Scientist: The target is a bacterial phosphoribosyl-ATP pyrophosphatase: MHTIFSTLESLIADRLQAAPEASYVASLNAKGLDAILKKIGEESSEVIIAAKNASHDEIVYEACDLIFHLFILLKQQNIPLSDIEKELTRRLGVSGLTEKANRNTN

The starting nanobody, numbered sequentially, is: QLQLVESGGGLVQAGGSLRLSCTASGSSSFMGWFRQGPGKEREFVAVILWFSGVTYYVDSVKGRFTISRDNAKNTLYLQMNSLKSEDTAVYYCAADDPRGPIRYAYWGKGTRVTVSS

This is the structural model for those sequences.
């Protein structure tokens, strides 16, 4: 499926190919897993703060920053976005919905 | 500082075609086109990821517009076919700074496209 999220995954892959001084993604990855995990914790806190401020735009902004850093972690660990999609599908118990969607996609 | 210079705008009849160009003075990880119609806010049109060539389009232009790039010339293109009056806008080239967050950090001054009926 071609979505803005799959495009973001591809962008992260592209940015990882650059030298660390030329790319934030490459710089963060070069610092290692703990640096990526620290950013995820920080952005999670920013989402909490934005929600406490009751600011629609801040919530959207910080949620996107959190998603971005989660996707960096996934790429660093060689976990494709499709694995996340499969697990979410499993949790929703949507095998009937998945079967109907596959049947209709021609 | 990355400099972006658009060209190729003009007057065209509905149903016609036009090709926009944007020359960049340096490199980026993605570049895109935005447009601003009369009395409207600036809106996203299309983006291309510079290394992979992966593209994404707003639904209203899918199948009519094609974004592409020429790495050797450091130039971004927008081929616009089957033009409609609602495509009338100033078109802006934009590029990221890969050292920062995901956002368009650099903008051109724009090129005007007018589609007459």
């Amino acid at each position: 499926m071609h979505t803005i999220f799959s495009t973001l995954e591809s962008l992260i892959a592209d940015r990882l190919q650059a030298a660390p001084e030329a790319s934030y993604v490459a710089s963060l990855n070069a610092k290692g897993l703990d640096a990526i995990l620290k950013k995820i914790g920080e952005e999670s806190s920013e989402v909490i703060i934005a929600a406490k401020n009751a600011s629609h735009d801040e919530i959207v902004y910080e949620a996107c920053d959190l998603i971005f850093h989660l996707f960096i972690l996934l790429k660093q660990q060689n976990i494709p976005l499709s694995d996340i999609e499969k697990e979410l599908t499993r949790r929703l118990g949507v095998s009937g919905l998945t079967e109907k969607a596959n049947r209709n996609t021609n | 500082q990355l400099q972006l210079v658009e060209s190729g705008g003009g007057l065209v009849q509905a149903g016609g075609s036009l090709r926009l160009s944007c020359t960049a003075s340096g490199s980026s990880s993605f570049m895109g086109w935005f447009r601003q119609g009369p009395g409207k806010e600036r809106e996203f049109v299309a983006v291309i990821l510079w290394f992979s060539g992966v593209t994404y389009y707003v639904d209203s232009v899918k199948g009519r517009f094609t974004i592409s790039r020429d790495n050797a010339k450091n130039t971004l293109y927008l081929q616009m076919n089957s033009l409609k009056s609602e495509d009338t806008a100033v078109y802006y080239c934009a590029a990221d700074d890969p050292r920062g967050p995901i956002r368009y950090a650099y903008w051109g001054k724009g090129t005007r496209v007018t589609v007459s009926s």

Colleague: All structures and binding changes here are computed predictions, not laboratory measurements.

Scientist: Could you help me understand how P98Y affects the binder's recognition of the target?

Colleague: Predicted recognition suffers badly. The backbone of binder P98 hydrogen-bonds to that of target Y24, whereas the tyrosine variant cannot be placed reliably. Proline's rigid ring may help shape this loop.

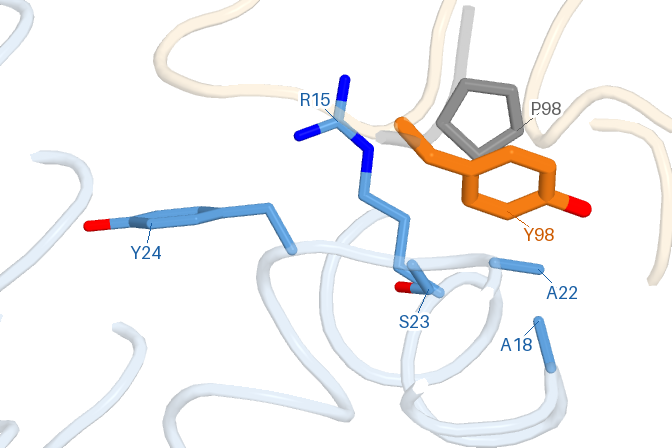
P98Y near target R15, S23 and Y24, with the old side chain gray, the new one orange and target residues blue. Each close-up shows one of several predicted models, with close polar atoms joined by dashes; the text follows the consensus of the predictions, so the two can differ.

Scientist: Is binding diminished in the variant with W50M and G100R?

Colleague: No, predicted binding is enhanced, and this becomes the reference. Binder W50 only grazes target D14, and methionine makes no lasting contact. Position 100 keeps its backbone hydrogen bond to target R15. Binder F51 and P101 gain packing against target Q17 and Y24, respectively, though neither replacement can be credited alone.

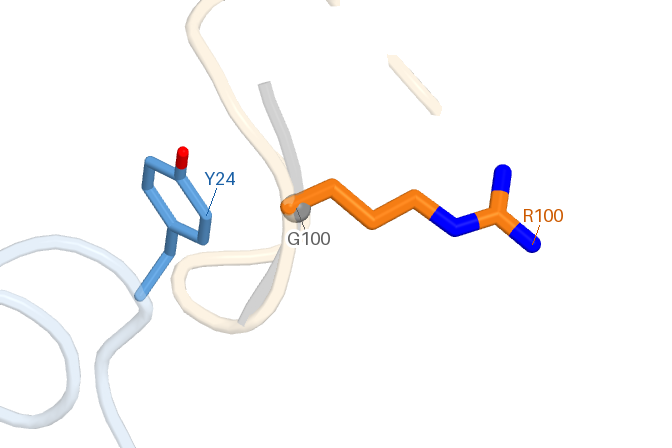
G100R beside target Y24.

Scientist: Estimate whether R99N with P101R improves, impairs or maintains binding.

Colleague: It likely maintains it, so the reference stays. Binder N99 still rests against target A22 and adds a hydrogen bond to the S23 backbone. Binder R101 gives up target Y24 but forms salt bridges with E43 and D65, perhaps offset by the positive charge of nearby K39.

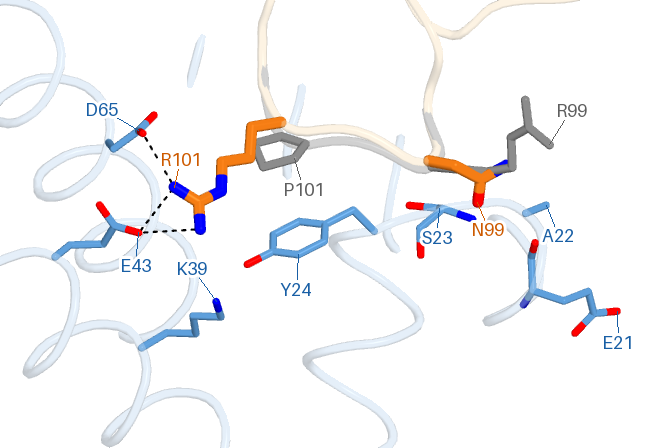
R99N and P101R among target A22, S23, Y24, K39, E43 and D65.

Scientist: What happens to affinity when R100Q is introduced?

Colleague: Predicted affinity rises, making this the reference. Both residues hydrogen-bond to target R15 through their backbone, so the contacts don't explain the gain. Removing a positive charge near that arginine may help.

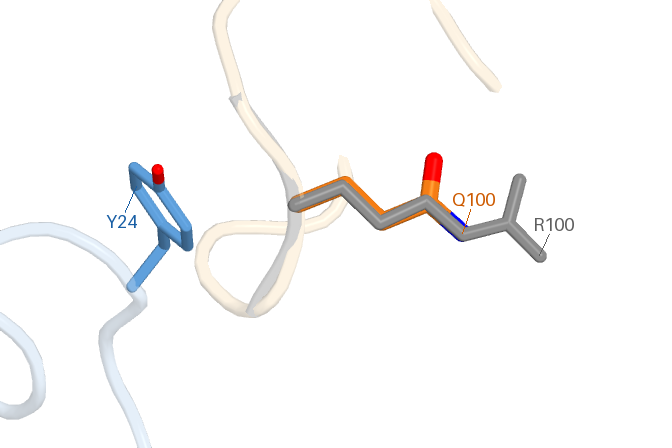
R100Q beside target Y24.

Scientist: I wonder how D96E affects recognition.

Colleague: Modelled recognition suffers greatly. The salt bridge to target R15 survives, but binder S29 loses its hydrogen bond to that arginine, and binder L49 leaves target T7. Glutamate's extra length may disturb the arrangement around R15.

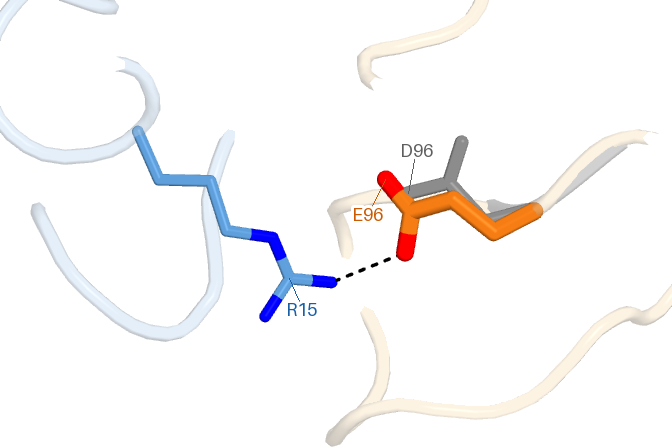
D96E beside target R15.

Scientist: Is binding diminished with F51Y and Y56I?

Colleague: Yes, predicted binding is much diminished. Binder Y51 keeps target D14 but loses Q17, while position 56 trades target T3 and I4 for T7. Binder V54 and P101 also lose packing, although binder R103 gains a hydrogen bond to target Y61. Either replacement could be responsible.

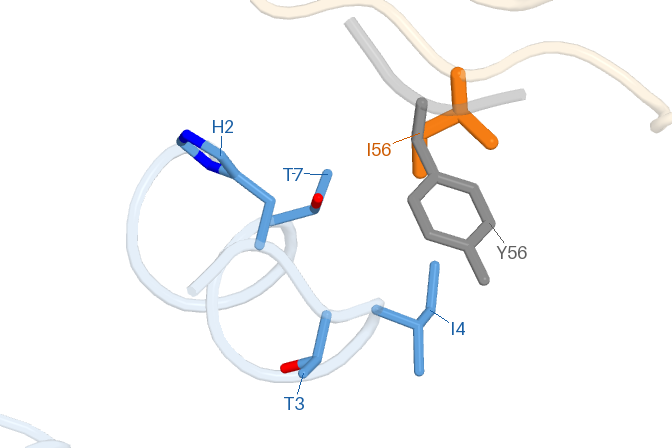
Y56I near target H2, T3, I4 and T7.

Scientist: What is your estimate for binding with D96K?

Colleague: It is likely severely impaired. Binder D96 pairs with target R15, and the lysine variant has no dependable docking arrangement. Putting a positive charge opposite arginine plausibly turns attraction into repulsion.

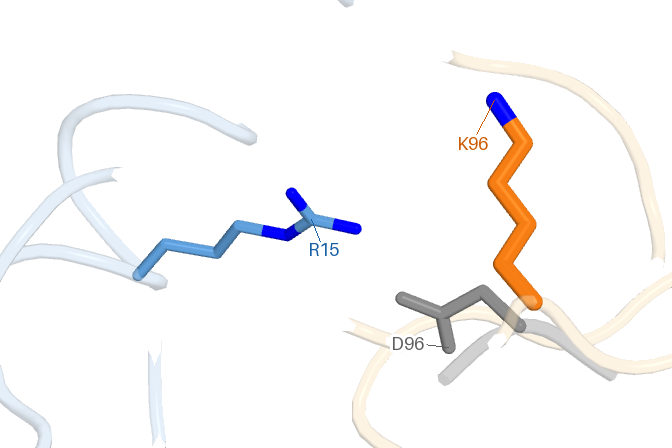
D96K laid onto the reference's pose, beside target R15.

Scientist: What happens to affinity with F30L?

Colleague: Computed affinity falls steeply. Leucine still touches target L11, but binder S29 and L49 lose their contacts with target R15 and T7, respectively. The larger, flat ring may support its neighbours in a way leucine cannot.

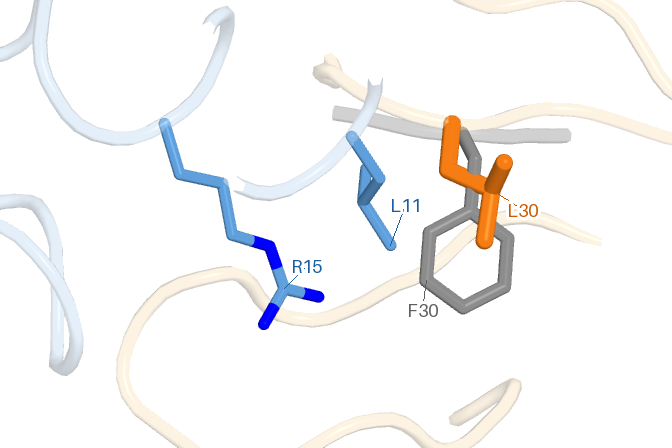
F30L near target L11 and R15.

Scientist: How does Y56S affect recognition?

Colleague: Predicted recognition suffers heavily. Binder Y56 lies against target T3 and I4, whereas serine merely brushes T7. A hydroxyl alone apparently cannot substitute for the ring's broad packing surface.

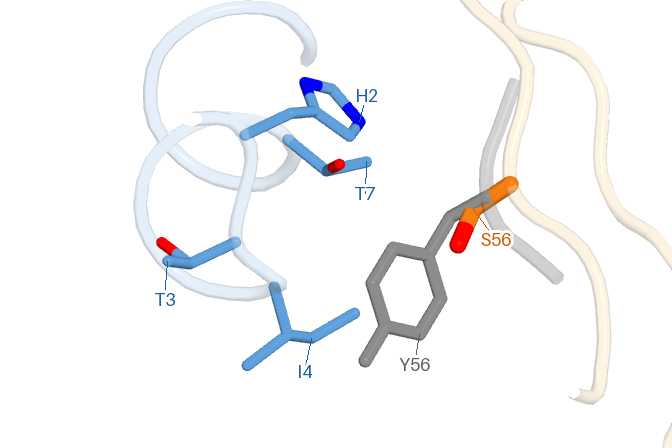
Y56S near target H2, T3, I4 and T7.

Scientist: Is binding diminished in the D96Y variant?

Colleague: Yes, greatly, in the prediction. Tyrosine cannot supply the salt bridge to target R15, and the binder's placement becomes uncertain. Taken with the glutamate and lysine variants, this suggests that position 96 needs both negative charge and a short side chain.

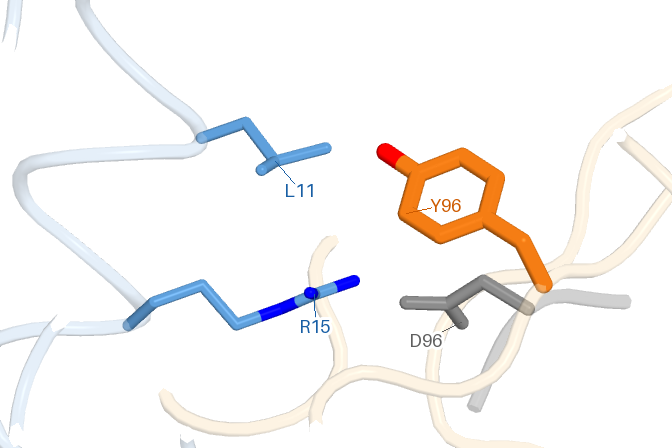
D96Y near target L11 and R15.

Scientist: Would you expect F51S with Q100D to improve, impair or maintain binding?

Colleague: It likely maintains it, and neither replacement is kept. Binder S51 retains target D14 but loses Q17. Binder D100 preserves the backbone hydrogen bond to target R15, and binder P101 adds its own, which may compensate.

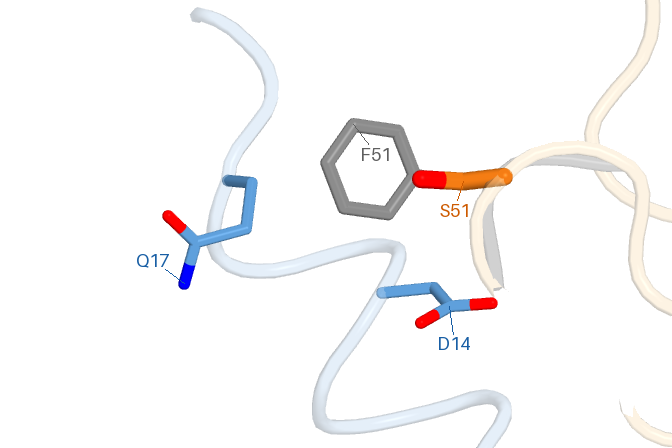
F51S near target D14 and Q17.

Scientist: What happens to affinity when S52I and V54I are introduced?

Colleague: Predicted affinity falls sharply, with no trustworthy binding geometry. In the reference, binder S52 hydrogen-bonds to target D14 through both backbone and side chain, and binder V54 rests on target S10. Losing the hydroxyl or crowding the helix could be to blame.

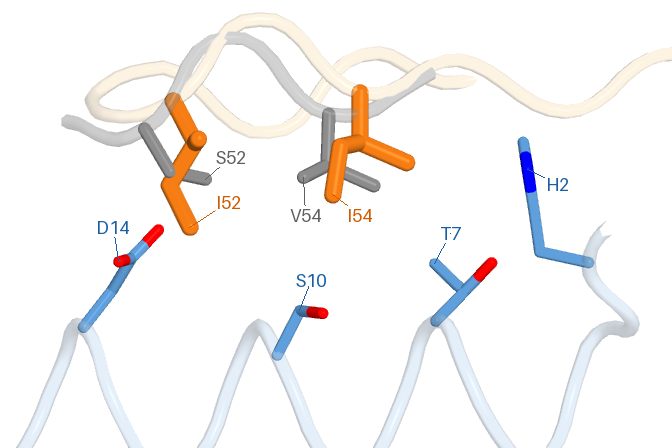
S52I and V54I near target H2, T7, S10 and D14.

Scientist: Could you explain the effect of F51N with Q100G on recognition?

Colleague: Modelled recognition suffers. Binder N51 keeps target D14 without Q17. Glycine preserves the backbone bond to target R15, but binder P101 loses target Y24 and F68, and binder I102 loses target L8. A more flexible loop might contribute, though these replacements aren't separated.

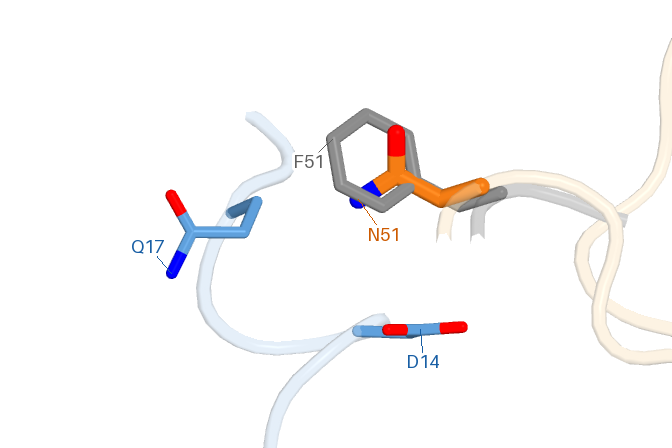
F51N near target D14 and Q17.

Scientist: Does S29D diminish binding?

Colleague: Yes, predicted binding is far weaker. The hydrogen bond to target R15 becomes a salt bridge, but binder F51 loses target Q17, and binder S52 loses its backbone bond to target D14. The new charge pair may pull the binder out of alignment.

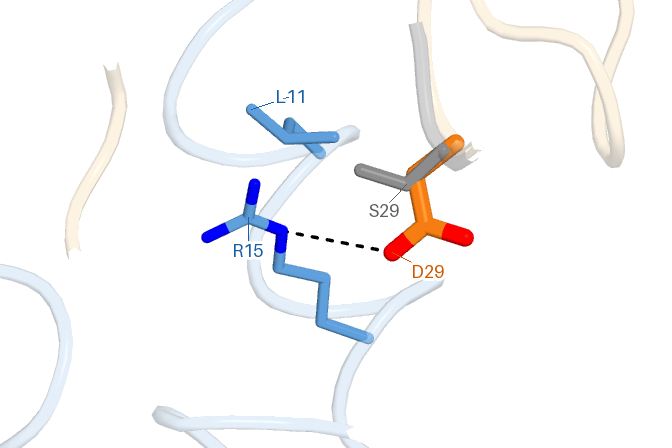
S29D near target L11 and R15.

Scientist: Estimate how L49N with I102D changes binding.

Colleague: It likely impairs it severely, leaving no well-defined complex. In the reference, binder L49 covers target T7, S10 and L11, while binder I102 meets target L8, L11 and F68. Burying polar groups against this largely hydrophobic surface is probably costly, though each replacement's share is unknown.

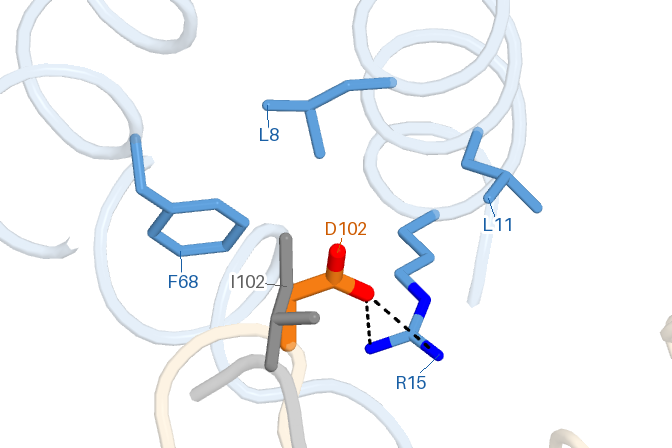
I102D among target L8, L11, R15 and F68.

Scientist: What happens to affinity with P98I and P101N?

Colleague: Expected affinity falls a long way. Binder I98 keeps the backbone bond to target Y24 and adds packing against R15 and S23. However, binder N101 only skims target Y24 and F68, where proline sits snugly, and binder R99 loses target A22. Removing both prolines may loosen the loop.

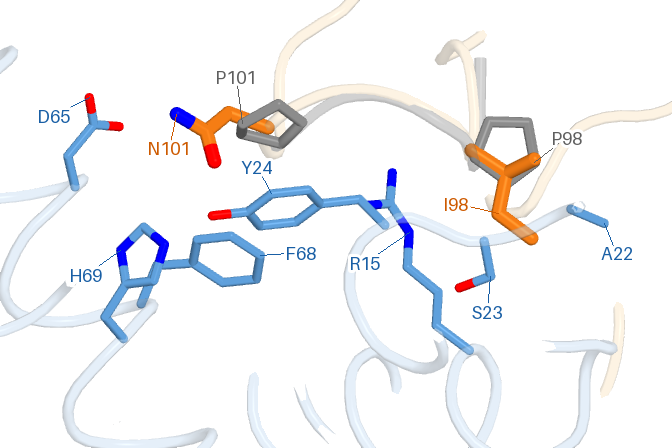
P98I and P101N near target R15, A22, S23, Y24 and F68.

Scientist: I wonder what R99N with Q100S does to recognition.

Colleague: Predicted recognition suffers greatly. Binder S100 keeps the backbone bond to target R15, but position 99 now only grazes target A22 and its neighbours, and binder P101 loses target Y24. R99N is tolerated in the earlier pairing with P101R, so its effect may depend on the surrounding loop, or serine may be responsible.

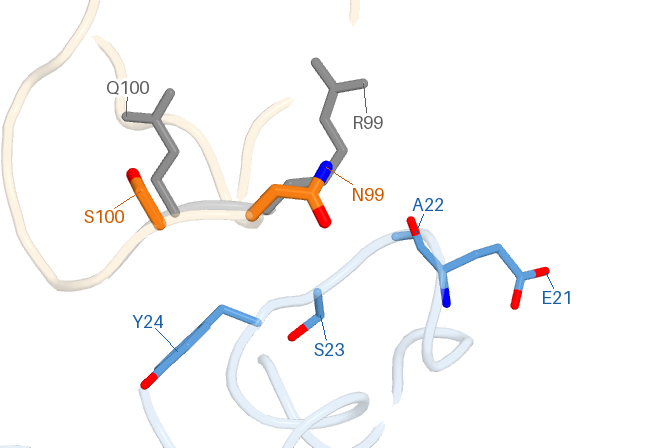
R99N and Q100S near target E21, A22, S23 and Y24.

Scientist: Is binding diminished in the F51R variant?

Colleague: No, predicted binding is enhanced, and this becomes the reference. Like phenylalanine, arginine lies against target D14 and Q17. Its long side chain preserves that packing, and its charge may suit the acidic D14, although no salt bridge appears.

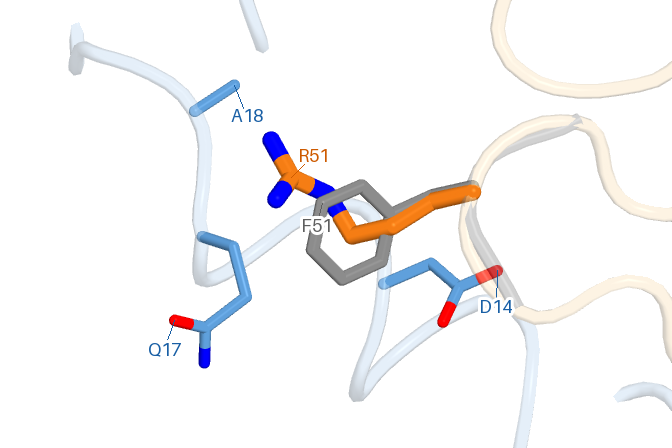
F51R near target D14, Q17 and A18.

Scientist: Which design is best overall?

Colleague: The one carrying W50M, F51R and G100Q relative to the start. It is predicted to bind far better, with a confidently modelled interface: QLQLVESGGGLVQAGGSLRLSCTASGSSSFMGWFRQGPGKEREFVAVILMRSGVTYYVDSVKGRFTISRDNAKNTLYLQMNSLKSEDTAVYYCAADDPRQPIRYAYWGKGTRVTVSS

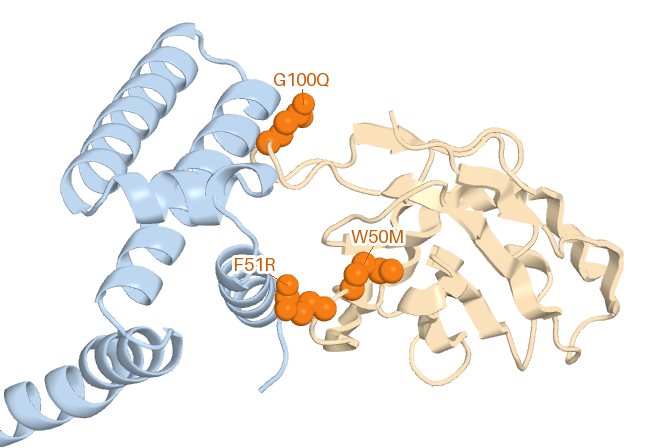
The final complex, with the target pale blue, the binder pale orange and the side chains changed by W50M, F51R and G100Q as orange spheres.

Scientist: What does this target want from a binder?

Colleague: The predictions favor hydrophobic packing around target L11, supplied by an aromatic F30 and aliphatic L49 and I102 on the binder, with the ring of binder Y56 covering target T3 and I4. They also favor precisely placed polar partners: short, acidic D96 and neutral S29 for target R15, and the small hydroxyl side chain of S52 for target D14. Binder prolines 98 and 101 appear to hold their loop against target Y24 and F68.

There is more freedom at binder positions 51 and 100. The predictions prefer arginine at 51, reaching both target D14 and Q17, and glutamine over arginine at 100, where the contact runs through the backbone. They disfavor lengthening binder D96 or changing its charge, shrinking the aromatics at 30 and 56, and making 49 and 102 polar together. An added salt bridge is no guarantee of better predicted binding, especially when neighbouring packing and hydrogen bonds are lost.